Side-chain replacements in a minibinder against a Tsi3 family protein

The target was a Tsi3 family protein from a Candidatus Competibacteraceae bacterium, and the sequence used may represent a single domain of it.

Target sequence: MPFKHTNGLTLALPDGAFRVEESAAGFRIEPPDAASMRNPLAIEIVLRVGEPPGPWPEAKHLGHVVARYRTEVAAGGSGGDEHALTAWIPCPTGYVVVHQIQQLEPPEEPDFSPAWTVLGAAHCERPTTRN

Starting design, a helical minibinder of 77 residues: MRPDLFAPLWARLKARFGKGPDPSRQKEEIRKALAAFLRRVKEQGDEERFEAAKQQYAQYMAELKQLLAEARRRQAQ

Structure prediction before any mutation:
């Protein structure tokens, strides 16, 4: 089911794979059972205008495009560690950025495959033309 | 009394921090080493020992965050 933002960001996500809510610059995304998960993950994907953040150290091939990314960990108290992925791909009108955040009890390690699925489904179309 | 489970590991990891070319990569390597050690403690099945080890892990992660912030400030000068 394609989700289309007025800024031109389009997501071709599988039906029922995610709950998707529109935001100012893109979409907020979570698994369909997030409310019942002990450690729900949250994803935001946005279209940004202008120069991308630069050559981050890691690269991930997503078919025709190469994403640049980084991961971060912030140690939490009783809630565990906060694991984050930030990744971007170029776009004719700017760049698309995805963020995935999840609290995980150490020593658990994150699975960033949802963020990669969302970013790989992203396309930049021309912004919606107003009459 | 014996030192905490992490103390010898942390001393070795901390001593190497800042001596390499990339403190962010060093931070991730250190985190992974601490997490791997914590996993071994969890596998022992002693819940009280594991909870104590998680608290020690959290303290070292907070110190590691401070070390990285200091390294980034020196690079920004």
């Amino acid at each position: 089911m394609p989700f289309k933002h007025t800024n031109g960001l389009t997501l071709a996500l599988p039906d029922g794979a995610f709950r998707v809510e529109e935001s100012a610059a893109g979409f907020r995304i979570e698994p369909p059972d997030a409310a019942s998960m002990r450690n729900p993950l949250a994803i935001e994907i946005v279209l940004r205008v202008g120069e991308p953040p630069g050559p981050w150290p890691e690269a991930k091939h997503l078919g025709h495009v190469v994403a640049r990314y980084r991961t971060e960990v912030a140690a939490g108290g009783s809630g565990g560690d906060e694991h984050a992925l930030t990744a971007w791909i170029p776009c004719p009108t700017g760049y698309v950025v995805v963020h995935q955040i999840q609290q995980l009890e150490p020593p658990e390690e994150p699975d960033f495959s949802p963020a990669w699925t969302v970013l790989g489904a992203a396309h930049c179309e021309r912004p919606t033309t107003r009459n | 009394m014996r030192p905490d489970l992490f103390a010898p590991l942390w001393a070795r990891l901390k001593a190497r921090f800042g001596k390499g070319p990339d403190p962010s990569r060093q931070k991730e390597e250190i985190r992974k080493a601490l997490a791997a050690f914590l996993r071994r403690v969890k596998e022992q099945g002693d819940e009280e020992r594991f909870e104590a080890a998680k608290q020690q892990y959290a303290q070292y992660m907070a110190e590691l965050k401070q070390l990285l912030a200091e390294a980034r400030r020196r690079q920004a000068q």

The site on the target comprised strand residues Arg70 to Val73, Asp81 and His83, together with loop residues Pro57, Glu58, Ala75, Gly76, Glu105, Pro106, Pro107 and Glu109. The binder faced it with its second and third helices. All structures and outcomes described here were computational predictions, and none was tested by experiment. Each candidate was made from, and compared with, the best design at that point, called the working design.

(1) With lysine in place of Arg39, the binder's engagement with the target was predicted to be preserved. In the second helix, the arginine had lain against the target's Pro107 and donated a hydrogen bond to its backbone. Lysine kept the packing without the hydrogen bond, suggesting that a long, positively charged side chain was sufficient beside this acidic loop. The starting sequence remained the working design.

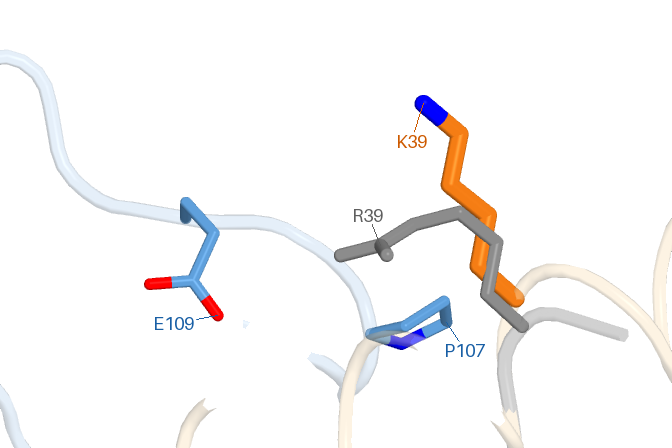
Lysine in place of binder Arg39 near target Pro107 and Glu109, with the old side chain in gray, the new one in orange and target residues in blue. Only one of the repeated predictions is pictured each time, with dashes for its possible hydrogen bonds; the text follows the consensus of the predictions, so the two can differ.

(2) Glutamine in place of Arg39 pushed predicted binding sharply downward. The candidate could not be placed reliably on the target, so no new contacts could be assigned, and it was discarded. Glutamine can donate hydrogen bonds but is shorter and neutral. Given that lysine was tolerated, the position probably required positive charge, reach, or both.

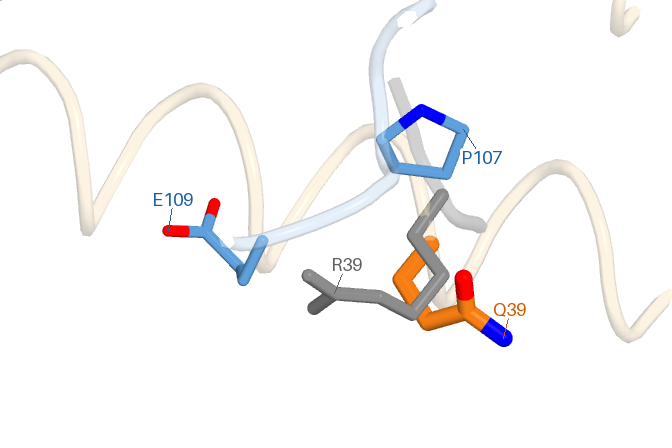
Glutamine in place of binder Arg39, shown with target Pro107 and Glu109.

(3) Computed for valine in place of Tyr57 was weaker binding, with no dependable bound arrangement. From the third helix, the tyrosine had rested against the target's Asp81 and Pro106 and hydrogen-bonded to Asp81. Valine has neither the broad ring nor the hydroxyl, and presumably could supply neither interaction. Tyr57 was retained.

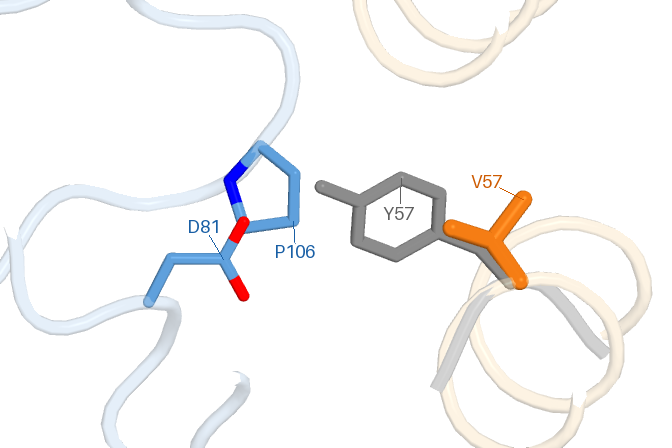
Valine in place of binder Tyr57, overlaid on the earlier design's pose, with target Asp81 and Pro106.

(4) Methionine in place of Lys54 was judged a loss for predicted binding. This lysine of the third helix had formed a salt bridge with the target's Glu105, whereas the candidate's position on the target was uncertain. Methionine is similar in length but uncharged, which pointed to the charge pair as the useful feature. The replacement was not kept.

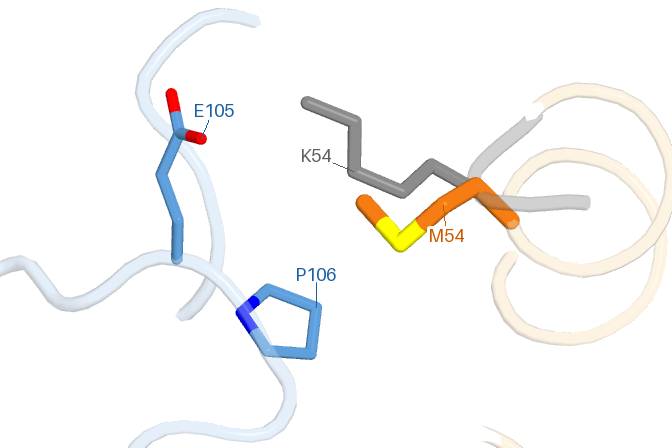
Methionine in place of binder Lys54, shown with target Glu105 and Pro106.

(5) When the binder took on arginine in place of Lys42, its modelled engagement was essentially maintained. The lysine, in the second helix, had only grazed the target's Pro107. Arginine lay more fully against that proline and formed a salt bridge with Glu108. Exposed salt bridges compete with water, which may explain why the added contact brought no clear benefit. Lys42 stayed.

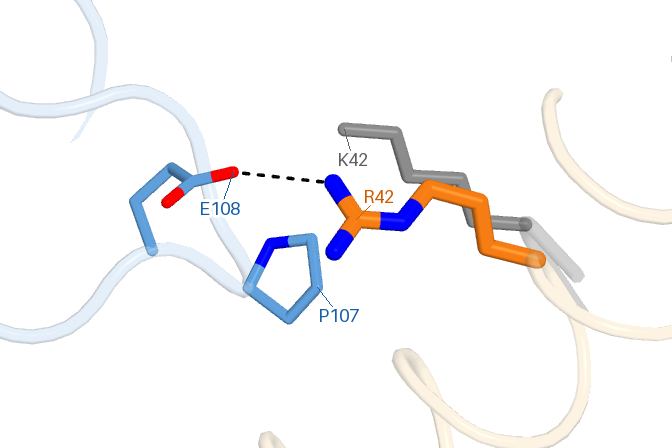
Arginine in place of binder Lys42, shown with target Pro107 and Glu108.

(6) Valine in place of Ala35 moved predicted binding upward. Alanine, in the middle of the second helix, had scarcely reached the target's Pro107 and Glu109, whereas valine settled against both. Its additional methyl groups probably filled a small gap beside the nonpolar proline ring. This candidate became the working design.

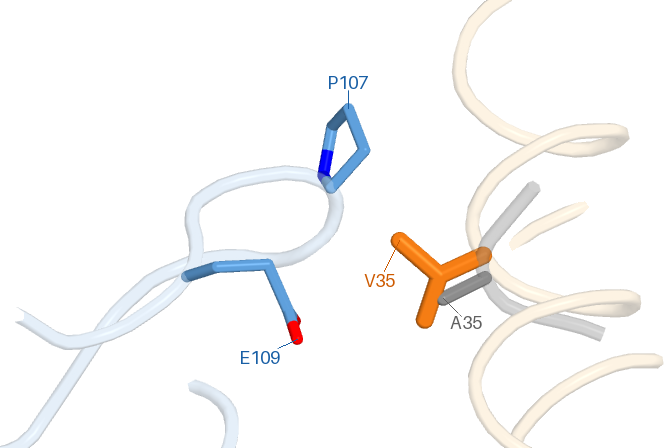
Valine in place of binder Ala35, shown with target Pro107 and Glu109.

(7) For aspartate in place of Ser24, the computation gave tighter binding. The serine, near the start of the second helix, had made no persistent contact with the target. Aspartate lay against the target's Arg70 and formed a salt bridge with it. Elsewhere, binder Asp22 met Pro57, Lys27 hydrogen-bonded to the backbone of Thr71, and Met61 reached Val73. The new charge pair appeared to have secured this end of the helix, and the replacement was carried forward.

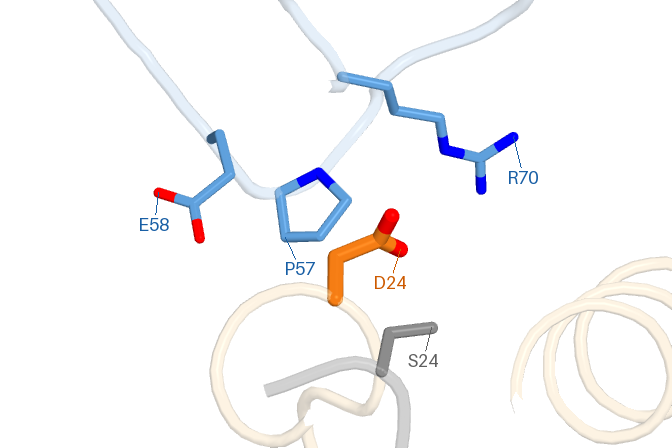
Aspartate in place of binder Ser24, shown with target Pro57, Glu58 and Arg70.

(8) Asparagine in place of Asp22, tyrosine in place of Phe50 and phenylalanine in place of Tyr60 together amounted to a large gain in predicted binding. In the loop before the second helix, asparagine kept the contact with the target's Pro57 while removing a negative charge close to Glu58. In the third helix, Phe50 had lain against Pro107, whereas the tyrosine hydrogen-bonded to Glu105 and to the backbone of Pro106. Binder Lys54 also came to rest against Pro106. Neither residue at position 60 held a lasting contact with the target. Reduced repulsion and the new hydrogen bonds were both plausible causes, but no replacement was tested alone. All three entered the working design.

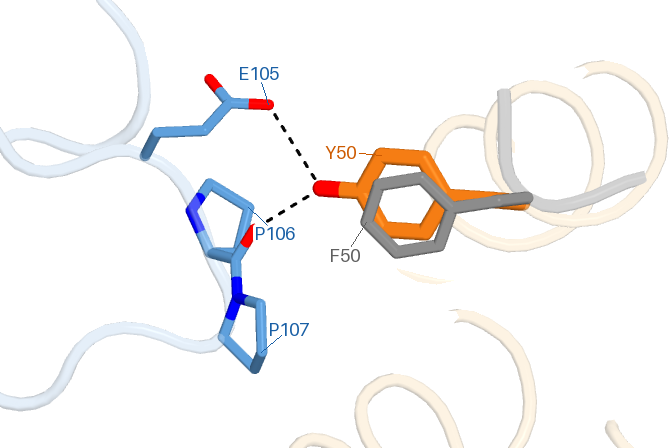
Tyrosine in place of binder Phe50, shown with target Glu105, Pro106 and Pro107.

(9) With valine in place of Ala58, engagement was expected to remain much the same. This position in the third helix already touched the target's Ala75, and valine extended the contact to Gly76. However, the hydrogen bond from binder Tyr50 to Glu105 disappeared, so the changes may have offset each other. Alanine was kept.

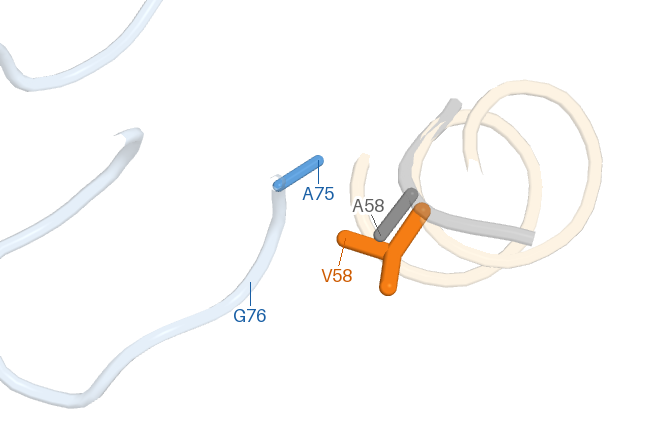
Valine in place of binder Ala58, shown with target Ala75 and Gly76.

(10) Isoleucine in place of Lys27, glutamine in place of Leu38 and glycine in place of Arg39 drove predicted binding steeply downward, leaving no credible model of the complex. All lay in the second helix, where Lys27 had hydrogen-bonded to the target's Thr71, Leu38 had covered Pro106 and Arg39 had engaged Pro107. Isoleucine cannot form side-chain hydrogen bonds, glutamine brings a polar group to a nonpolar contact, and glycine removes the side chain altogether. The earlier sensitivity of position 39 made it a suspect, although the effects could not be separated. None was adopted.

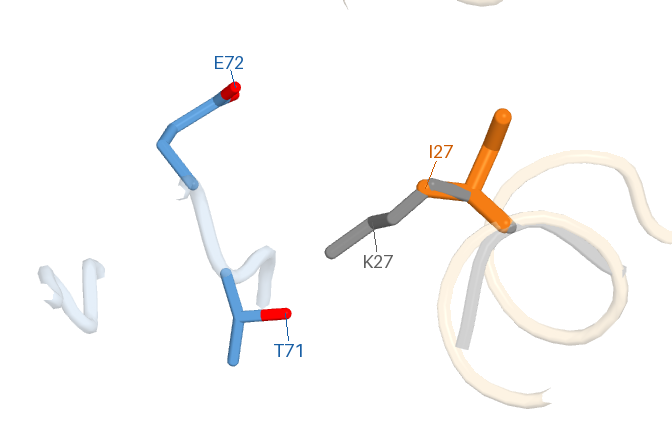
Isoleucine in place of binder Lys27, overlaid on the earlier design's pose, with target Thr71 and Glu72.

(11) The computed result for glycine in place of Gln59 was much weaker binding. Neither residue made a stable contact with the target, so local contacts did not explain the result. Losses appeared at a distance: binder Asn22 left Pro57, Asp24 lost its salt bridge with Arg70, and the backbone hydrogen bond between binder Arg25 and target Glu58 broke. Glycine favors helices poorly and may have loosened the third helix and the fold around it. Gln59 was retained.

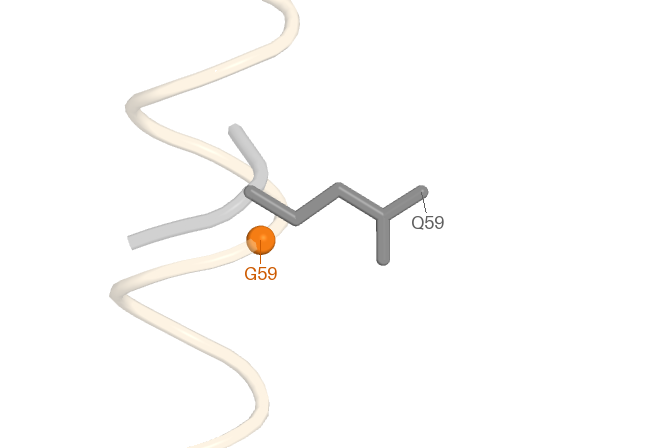
Glycine in place of binder Gln59, with no target residue near enough to be drawn.

(12) Tryptophan in place of Val35 represented a major loss for predicted binding. Valine had fitted against the target's Pro107, but the tryptophan candidate adopted no trustworthy bound position. Since the step from alanine to valine had helped, the space probably admitted a modest increase in size but not a bulky indole ring. Val35 remained in the working design.

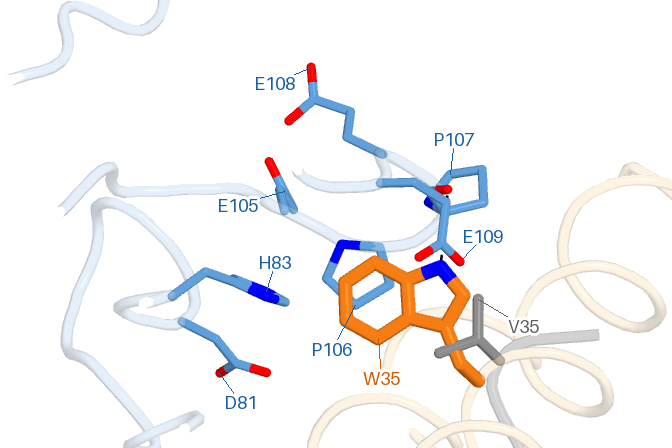
Tryptophan in place of binder Val35, shown with target Asp81, His83 and the stretch from Glu105 to Glu109.

(13) When the binder carried lysine in place of Arg72, its predicted engagement was severely impaired. This arginine, late in the third helix, had formed a salt bridge with the target's Glu72 and lain against the target's Arg70 despite their like charges. Lysine maintained neither contact, and the links from binder Asn22, Asp24 and Arg25 to Pro57, Arg70 and Glu58 were also lost. Charge alone was apparently insufficient here. The longer reach of arginine and its flat guanidinium group, which can stack against another arginine, may have been needed. The candidate was set aside.

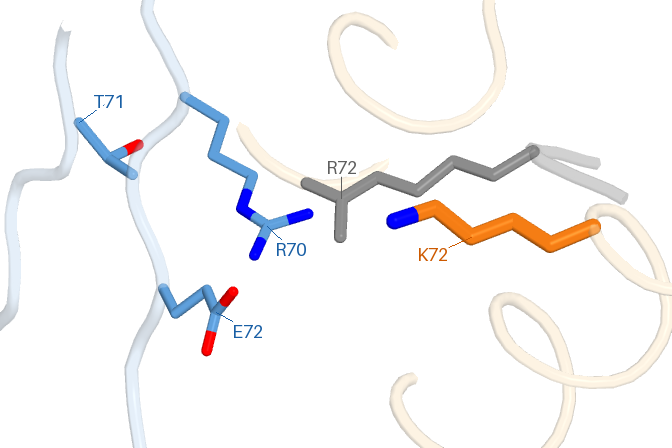
Lysine in place of binder Arg72, shown with target Arg70, Thr71 and Glu72.

(14) Tryptophan in place of Asp24, glutamine in place of Glu28 and methionine in place of Leu38 sent predicted binding far downward, and the bound arrangement became uncertain. Along the second helix, Asp24 had touched the target's Pro57 and paired with Arg70, Glu28 had hydrogen-bonded to Thr71, and Leu38 had rested against Pro106. Exchanging a small acid for a large neutral ring was the most drastic change chemically, but its share of the loss was not isolated. The working design was unchanged.

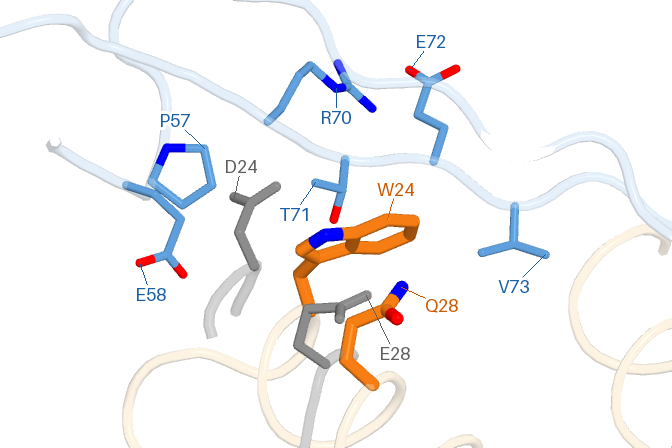
Tryptophan in place of binder Asp24 and glutamine in place of Glu28, shown with target Pro57, Glu58 and Arg70 to Val73.

(15) Computed binding for asparagine in place of Lys27 was practically unaltered. The shorter residue gave up the lysine's hydrogen bonds to the side chain and backbone of the target's Thr71. Binder Glu28 also lost its bond to Thr71 and approached the like-charged Glu109, while binder Tyr57 drew away from Ala75. That these changes cost so little suggested that the bonds to Thr71 were peripheral. With no clear gain, Lys27 was kept.

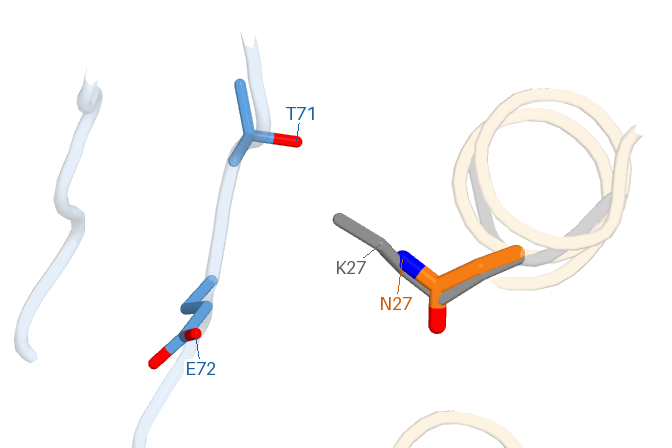
Asparagine in place of binder Lys27, shown with target Thr71 and Glu72.

(16) Valine in place of Lys42 counted as a loss for modelled binding. Both residues lay against the target's Pro107, and the only contact lost was a distant one, between binder Ala58 and target Ala75. The contacts therefore explained little. Because arginine had been tolerated here, a long, basic side chain probably suited the acidic loop better than a short, branched one. The replacement was dropped.

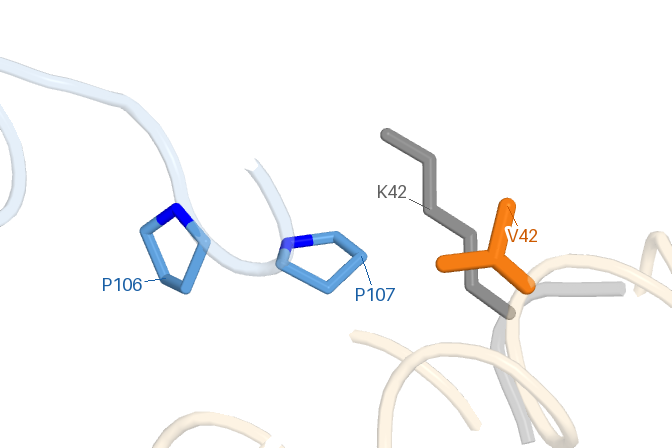
Valine in place of binder Lys42, shown with target Pro106 and Pro107.

(17) With glutamine in place of Val35, histidine in place of Tyr57 and lysine in place of Arg72, engagement was predicted to be greatly impaired, and no reliable complex emerged. Val35 had contacted the target's Pro107, Tyr57 had spanned Ala75, Asp81 and Pro106 with a hydrogen bond to Asp81, and binder Arg72 had engaged Arg70 and Glu72. Glutamine added polarity beside a proline, and histidine offered less reach than tyrosine. Lysine at position 72 had already been very damaging alone, so the other two replacements could not be judged. None was carried forward.

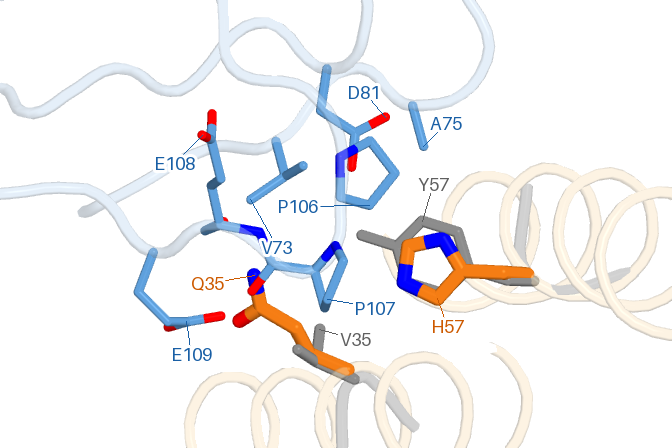
Histidine in place of binder Tyr57 and glutamine in place of Val35, overlaid on the earlier design's pose, with target residues including Asp81, Pro106 and Pro107.

The best design overall was candidate 8, which differed from the start by Asn22, Asp24, Val35, Tyr50 and Phe60. It was predicted to bind far better than the starting design, and its interface was modelled with confidence.

Final design: MRPDLFAPLWARLKARFGKGPNPDRQKEEIRKALVAFLRRVKEQGDEERYEAAKQQYAQFMAELKQLLAEARRRQAQ

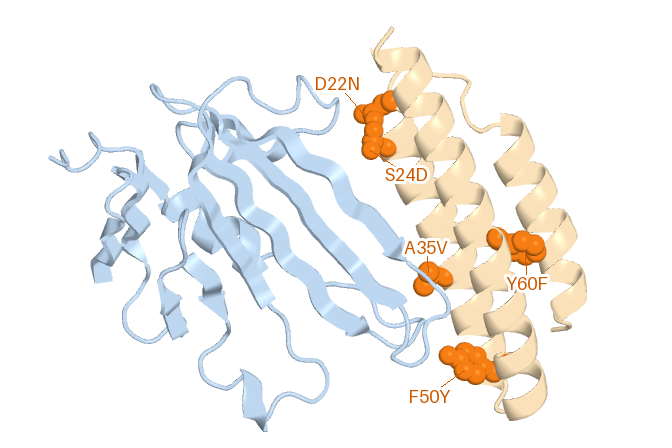
The whole final complex, with the target in pale blue, the binder in pale orange and the side chains that differ from the start as orange spheres.

Overall, the predictions favored a binder that covered the target's Pro106 and Pro107 with well-fitting side chains and offered positive charge to the surrounding glutamates. This meant a compact nonpolar residue such as valine at binder position 35, arginine or lysine at 39 and 42, and lysine at 54 facing Glu105. Tyrosine at 57 supplied both a ring for packing and a hydroxyl for Asp81. Leu38 and the pairing of Arg31 with Glu109 persisted in this region, although neither was tested alone.

At the other end of the site, the predictions favored aspartate at binder position 24 opposite the target's Arg70, and arginine rather than lysine at 72 opposite Glu72. Neutral asparagine at 22, tyrosine at 50 and phenylalanine at 60 were supported only as a group, while positions 27 and 58 each tolerated a substitute. The predictions argued against great bulk at 35, the neutral residues tried at 39, 42 and 54, a small aliphatic residue at 57, and glycine at 59 within the third helix, even though that position lay away from the target.